Substitutions in a minibinder against an archaeal protein

The target is the molybdopterin dinucleotide-binding domain-containing protein of Candidatus Lokiarchaeota archaeon, or possibly one domain of it.

Target sequence: MKMNLCTVRMIDNDQAREYAFGDEKSLKEKLAVGFINPQDFEEIGLVPSLNIKLTTEFGEVVLANKRDETIPKGTILVPISIWANQLTGVKNDELFYKGFAVDVVGTRDKILEFKDLINKIKKE

Starting minibinder: DYLEELFKEAKTEQAIYRAISVWAAQNGGRTKKVLEEVIRFLERKKISKSKIRIARKIVRLMLNQ

The two are predicted to dock like this:
Amino acid sequence: MKMNLCTVRMIDNDQAREYAFGDEKSLKEKLAVGFINPQDFEEIGLVPSLNIKLTTEFGEVVLANKRDETIPKGTILVPISIWANQLTGVKNDELFYKGFAVDVVGTRDKILEFKDLINKIKKE
Amino acid sequence: DYLEELFKEAKTEQAIYRAISVWAAQNGGRTKKVLEEVIRFLERKKISKSKIRIARKIVRLMLNQ
Repeated sequence: MKMNLCTVRMIDNDQAREYAFGDEKSLKEKLAVGFINPQDFEEIGLVPSLNIKLTTEFGEVVLANKRDETIPKGTILVPISIWANQLTGVKNDELFYKGFAVDVVGTRDKILEFKDLINKIKKE
Repeated sequence: DYLEELFKEAKTEQAIYRAISVWAAQNGGRTKKVLEEVIRFLERKKISKSKIRIARKIVRLMLNQ
């Protein structure tokens, strides 16, 4: 399903603490998530246990999903992180981080751990 | 140190952008202080001047979002 990607800079104590202490499991659980409207959740054909695969012109990533009625229909909200950065990029001296097309599908694929994602980036 | 290797091996603007994201994740997030510190790190590690110029541009773009 084609959606509008919005990535959000989050400044909160839990995120700063988790980055500083390197708790990879807590980072994944909090940051490797896409927040979607319940109507879009149903339209994609998701269930709570199913992951989502997001694809943009810059790359792809697998995330958990969370329903959130405050998210506008047609928008997926993703916390800024090394996971979200697989979807964002720089092109023509412009940072693409929100307000552009993302393809969203359900998947049984697993979310990469923080260390595995770093290793993937190193091999690119 | 994998961060130094990541920046030395980066060949494209997109790869440098992703390397800065990893830096931020390891150094306390995408704050102004952390993003400006990556430039000092690159200078200390003697990363090429052309990559540092690209990194400065990317940091400016990230701070303006």

All structures and outcomes here come from computer prediction, and none has been tested experimentally.

Q: The starting design is the first template, the design each variant is built on and compared with. Its L61 rests against the target's V90 and D93. What does L61E do?

A: It is predicted to weaken binding. The glutamate touches target L95 instead, and binder E5 loses its salt bridge to target K122. A negative charge probably sits poorly between nonpolar side chains and the acidic D93. The template is unchanged.

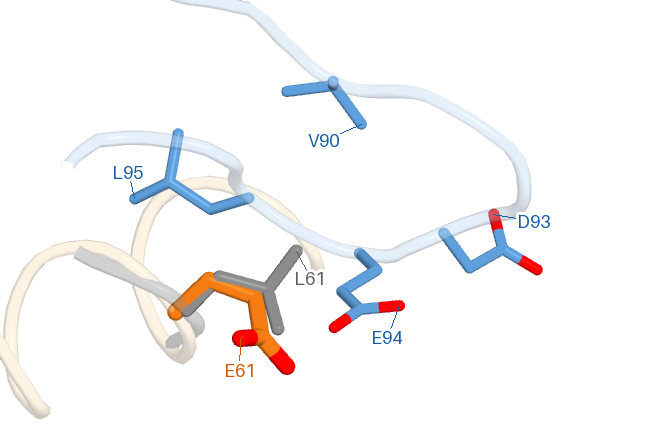
L61E is shown with target V90, D93, E94 and L95, the old side chain in gray, the new one in orange and the target's residues in blue. In every panel, a dashed line is a polar contact in that particular model; only those that persist from model to model count as bonds in the text.

Q: What if that same leucine becomes lysine, L61K, together with L35I and L63M at binder positions that make no lasting target contact?

A: Predicted binding weakens, and the variant is dropped. K61 hydrogen-bonds to the target's D93 backbone and lies against D93, E94 and L95, but leaves V90. Lost nonpolar contact may matter, though the three substitutions cannot be separated.

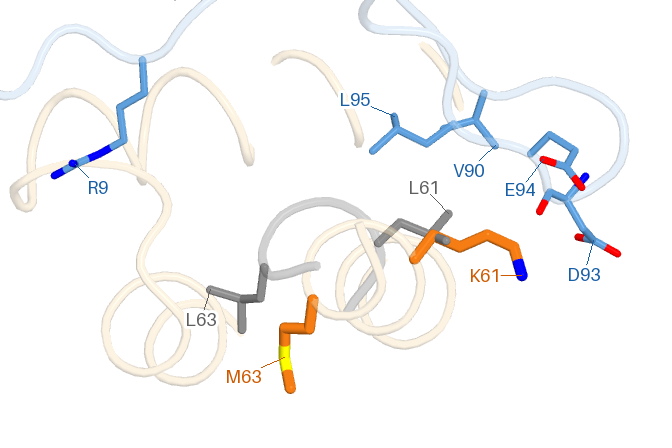
L61K and L63M are shown with target R9, V90, D93, E94 and L95.

Q: Binder E5, in the first helix, forms a salt bridge with target K122. How does E5I fare?

A: Predicted binding stays about the same, so E5 remains. Isoleucine makes no consistent contact with the target, which suggests that the salt bridge contributes little.

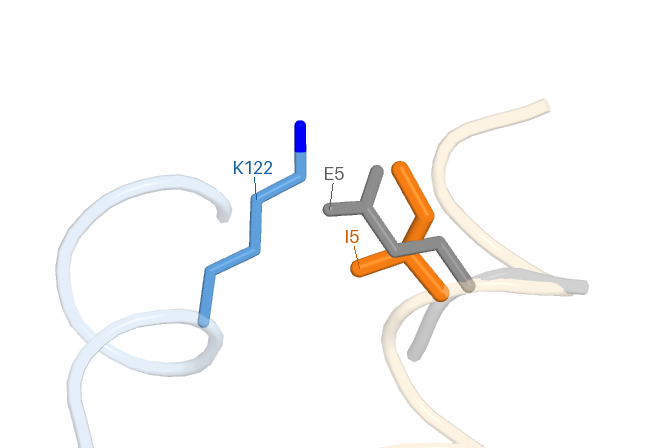
E5I is shown with target K122.

Q: In the binder's second helix, A25 touches target Y19 and F114. What comes of A25L?

A: This substitution is predicted to strengthen binding, and the variant becomes the template. Leucine meets target S81 and I82, probably filling space that alanine leaves open. Nonpolar contacts also form between binder Y2, L6 and V22 and target F114, I118 and I82, respectively. These may outweigh the hydrogen bonds to target N85 that binder Y17 and S21 give up.

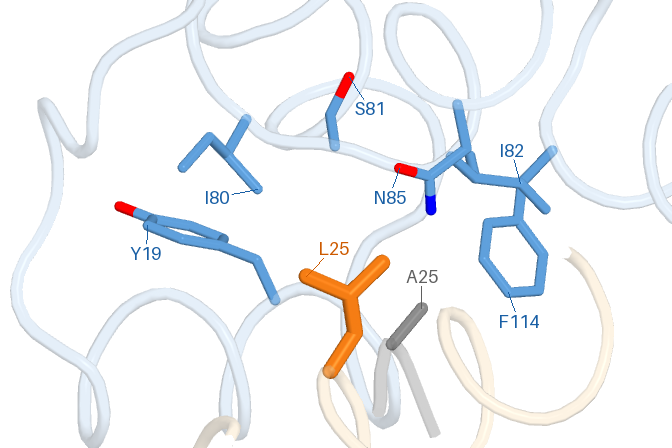
A25L is shown with target Y19, I80, S81, I82, N85 and F114.

Q: Binder T12 grazes target E124, Q14 hydrogen-bonds to the backbone of target T88 and V90, and S21 brushes target N85. What follows from T12N, Q14D and S21L together?

A: Binding is predicted to weaken sharply, and the template stays. The variant finds no reliable placement on the target, so its contacts cannot be read. Aspartate is shorter than glutamine and cannot donate a hydrogen bond to a backbone carbonyl, which makes Q14D a plausible but unproven cause.

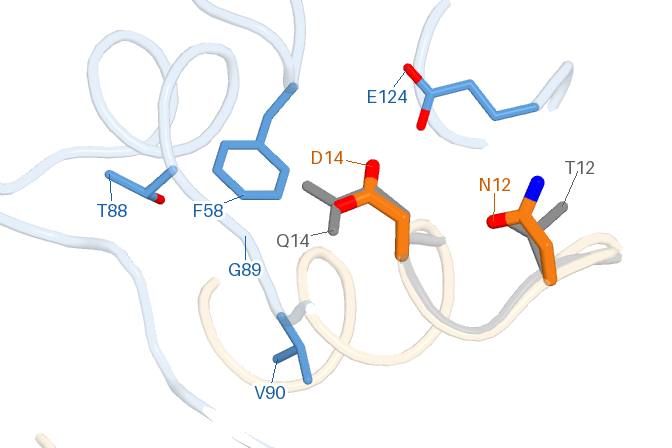
Q14D and T12N are shown with target F58, T88, G89, V90 and E124, with the variant overlaid on the template's pose.

Q: In the current template, L61 of the fourth helix lies against target D93 and L95. What is the effect of L61H?

A: The prediction is for much weaker binding, so leucine stays. Histidine keeps both neighbours and hydrogen-bonds to the D93 backbone, while binder R18 loses touch with target I121. A polar ring may fit less well than leucine, but the contacts do not explain so large a drop.

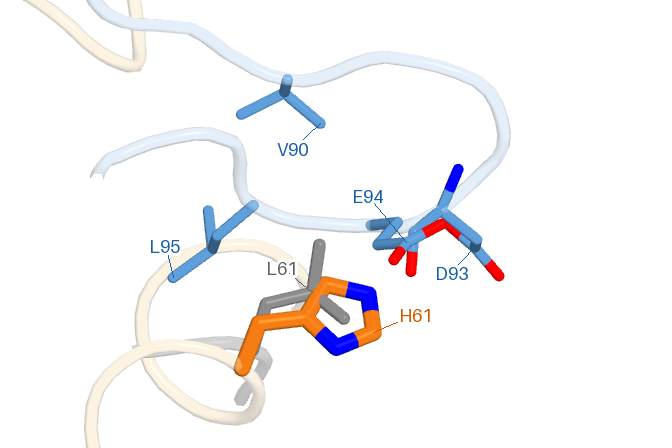
L61H is shown with target V90, D93, E94 and L95.

Q: Binder E9 touches target K122, L61 touches D93 and L95, and M62 also touches L95. How do E9L, L61F and M62K do as a set?

A: Together they are predicted to weaken binding, and none is kept. L9 still meets K122, but F61 leaves L95 and K62 only skims it. Binder Y2 and L6 also lose target F114 and I118, respectively. Thinner nonpolar packing is a likely reason, and the return of hydrogen bonds to target N85 does not appear to compensate.

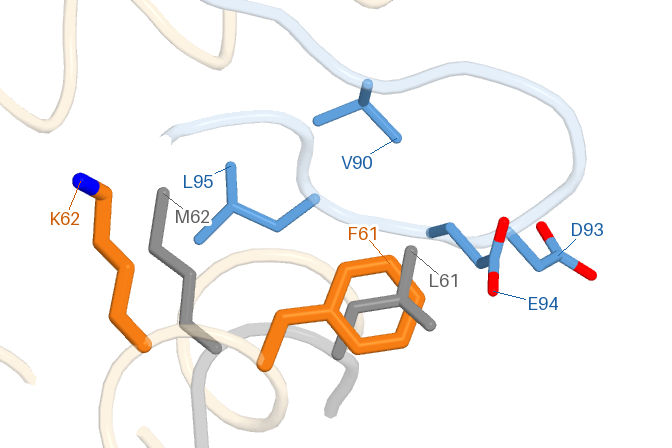
L61F and M62K are shown with target V90, D93, E94 and L95.

Q: What about L61R alone, putting a positive charge where leucine meets target D93 and L95?

A: Arginine is predicted to weaken binding and is not adopted. It touches L95 and hydrogen-bonds to the D93 backbone without forming a salt bridge, while binder Q65 loses L95. The site seems to prefer leucine's shape and nonpolar surface to either charge.

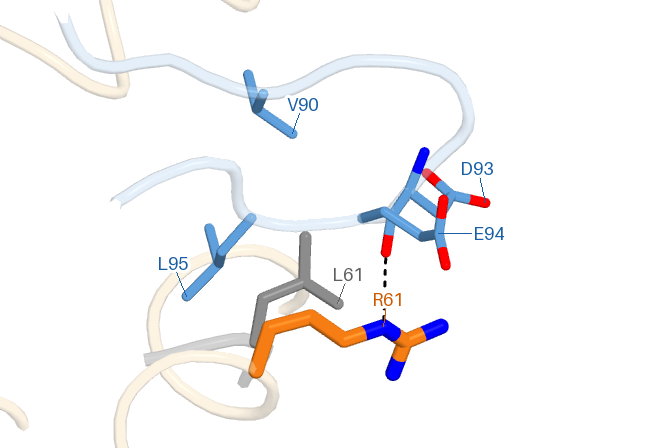
L61R is shown with target V90, D93, E94 and L95.

Q: Binder Y2 sits on target F114 and I118, Q26 on A20, and the terminal Q65 on L95 and Y97. What happens with Y2F, Q26Y and Q65W?

A: Predicted binding weakens greatly, and the template is retained. F2 keeps only I118, Y26 shifts to target Y19, and W65 holds its neighbours while hydrogen-bonding to Y97. Losing F114 may contribute, but no single substitution can be blamed.

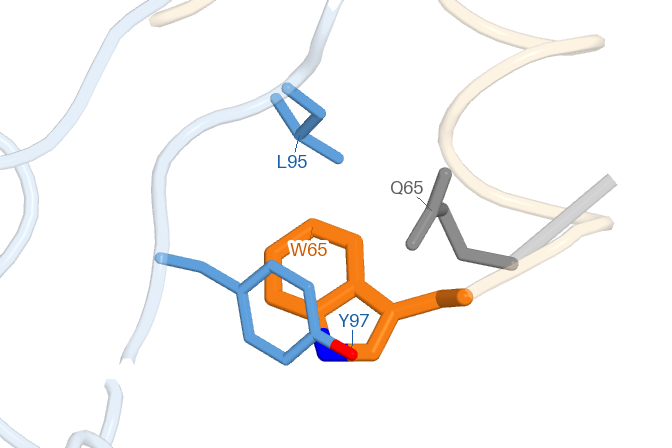
Q65W is shown with target L95 and Y97.

Q: Binder E9 leans on target K122. Does E9Y make a difference?

A: No real change in binding is predicted, and E9 stays. Tyrosine leans on the same lysine, so this contact apparently does not depend on a negative charge.

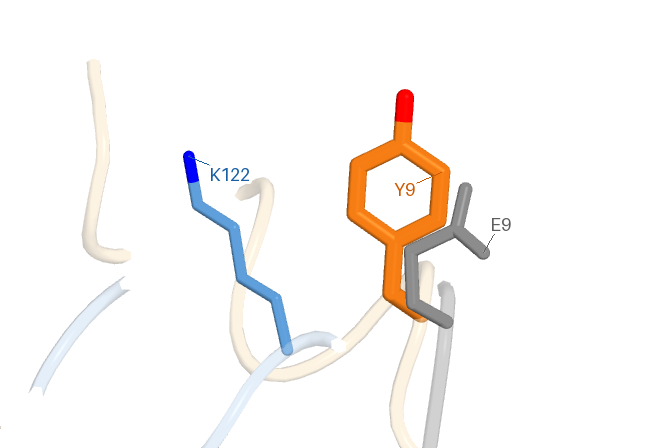
E9Y is shown with target K122.

Q: What does Q65F alone do to the binder's last residue, which touches target L95 and Y97?

A: It is predicted to weaken binding, so glutamine is retained. Phenylalanine touches the same residues, and binder R30 gains a hydrogen bond to target N85, so the contacts offer no clear explanation. The exposed chain end may suit a flexible polar residue better than a ring.

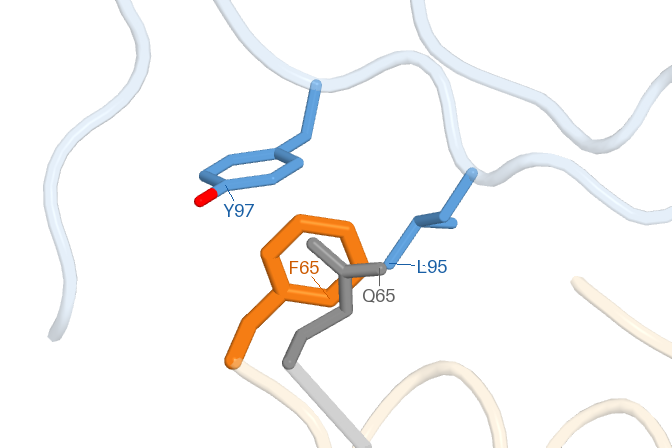
Q65F is shown with target L95 and Y97.

Q: In the second helix, binder Y17 hydrogen-bonds to target T88 and covers G89, V90 and L95. R18 hydrogen-bonds to the target backbone at F58, N85 and Q86, touches I121 and forms a salt bridge with E124. S21 grazes N85. What do Y17W, R18K and S21Y bring?

A: The combination is predicted to strengthen binding and becomes the template. W17 keeps the T88 hydrogen bond and reaches target Y97, K18 preserves the E124 salt bridge, and Y21 settles against target I80 and N85. Binder T12 also gains a hydrogen bond to the E124 backbone. The larger rings probably cover more of the target while the charge pair survives, but the credit belongs to the set.

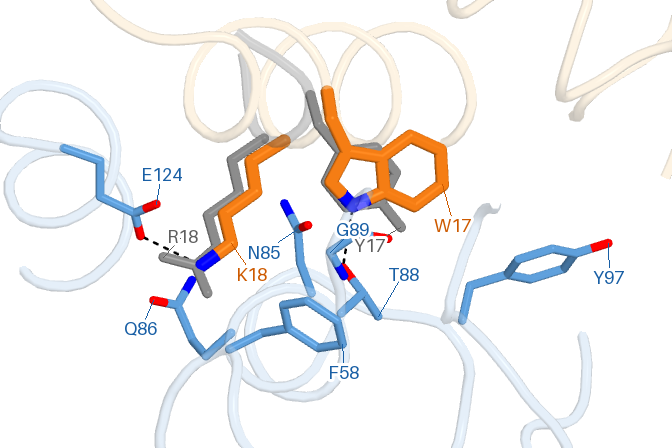
R18K and Y17W are shown with target F58, N85, Q86, T88, G89, Y97 and E124.

Q: Binder Q26 now makes only glancing contact with target A16 and Y19. How does Q26E compare?

A: Binding is expected to be much the same, and Q26 remains. Glutamate brushes those residues and target F114, probably too lightly for its charge to matter.

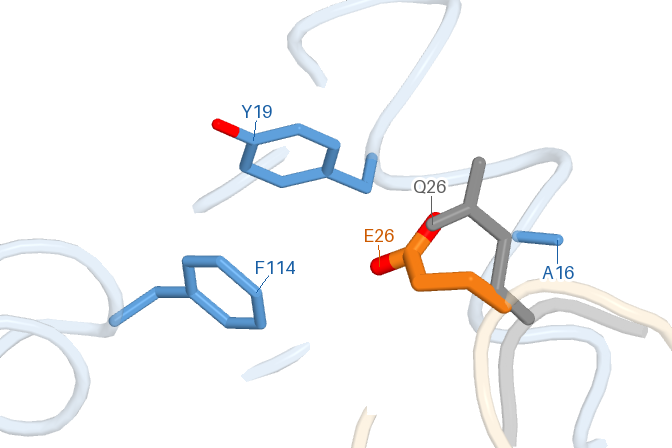
Q26E is shown with target A16, Y19 and F114.

Q: Near the binder's N-terminus, Y2 lies on target F114 and I118. What results from Y2W?

A: Stronger binding is predicted, and this variant takes over as the template. Tryptophan keeps both partners, and binder V22 gains contact with I118. The broader ring likely covers this hydrophobic stretch of target helix more fully.

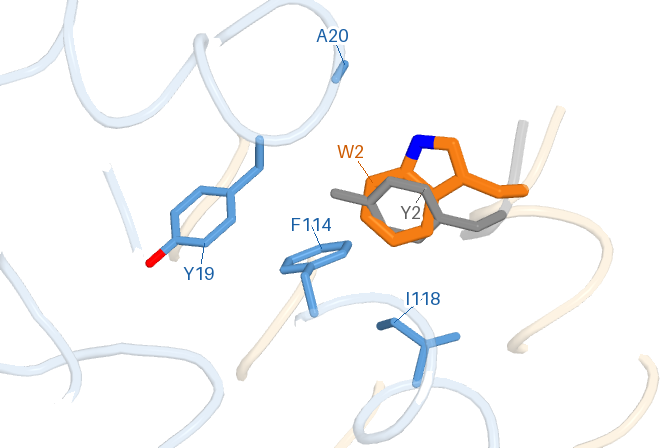
Y2W is shown with target Y19, A20, F114 and I118.

Q: Binder K57, in the fourth helix, forms a salt bridge with target D93. What does K57R change?

A: Predicted binding hardly moves, and lysine is kept. Arginine only skims D93, so this salt bridge appears dispensable.

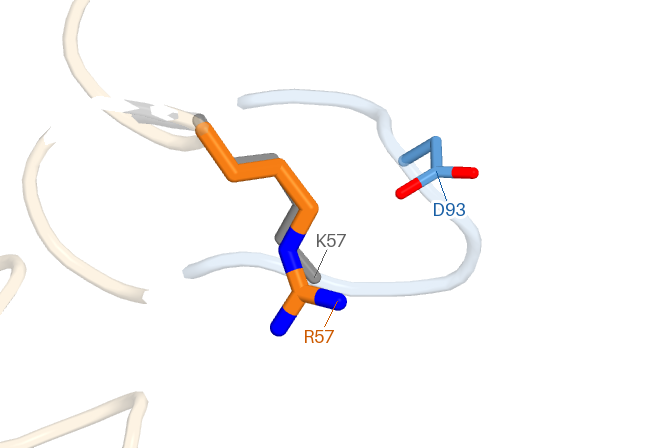
K57R is shown with target D93.

Q: Binder K18 pairs with target E124 and, in this template, hydrogen-bonds to the F58 and Q86 backbone. Y21 touches target I80 and N85, and L61 touches D93 and L95. What is the outcome of K18E, Y21A and L61I?

A: They are predicted to weaken binding severely and are discarded. E18 hydrogen-bonds to Q86 but puts a negative charge near E124, A21 no longer reaches I80, and I61 keeps its neighbours and adds target E94. Charge repulsion and the missing ring are the likeliest causes, though neither is tested alone.

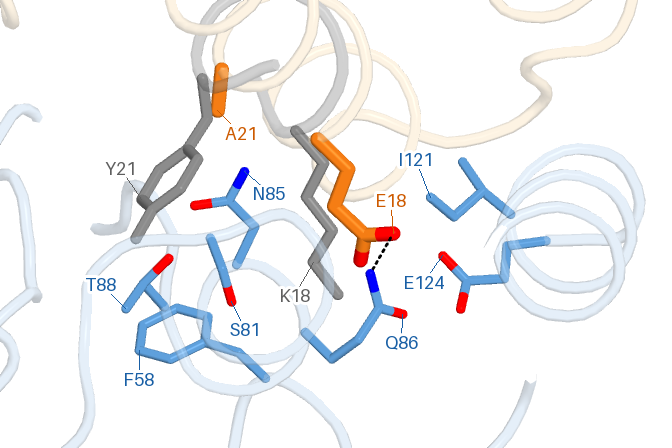
K18E and Y21A are shown with target F58, S81, N85, Q86, T88, I121 and E124.

Q: Binder E13 touches target V90 and lies near the like-charged D93. What does E13I do?

A: It leaves predicted binding essentially unchanged, and E13 stays. Isoleucine also touches V90, and removing the charge brings no evident gain, suggesting that any repulsion is mild.

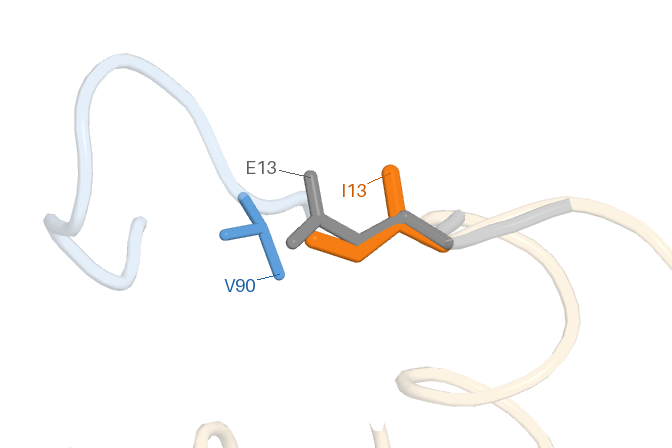
E13I is shown with target V90.

The best design overall carries Y2W, Y17W, R18K, S21Y and A25L. It is predicted to bind far more strongly than the starting design, and its interface is modelled with confidence.

Final sequence: DWLEELFKEAKTEQAIWKAIYVWALQNGGRTKKVLEEVIRFLERKKISKSKIRIARKIVRLMLNQ

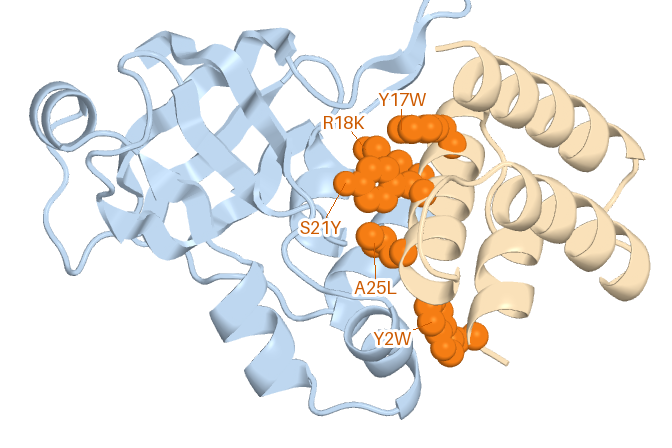
The whole final complex is shown with the target in pale blue, the binder in pale orange and the side chains that differ from the start as orange spheres.

Q: What does this target want from a binder?

A: The predictions favor large nonpolar side chains along the binder's first two helices. Tryptophan at position 2 covers target F114 and I118, supported by binder L6 and V22, and leucine at 25 meets target I80 and S81. Tryptophan at 17 spans target T88 to V90, L95 and Y97, and tyrosine at 21 lies on I80 and N85, though these two are favored only as a set with K18.

Among polar contacts, the predictions point to a positive residue at binder position 18 facing target E124, and glutamine at 14 to hydrogen-bond to the target's V90 backbone. Acidic residues at either position appear only in combinations that fare very badly, and are best avoided. Near target L95, the predictions favor leucine at 61 over charged residues or histidine, and glutamine at 65 over an aromatic ring. Binder positions 5, 9, 13, 26 and 57 each tolerate the single substitution tried, so the modelled interface seems to depend less on these than on close nonpolar packing around the polar contacts of the second helix.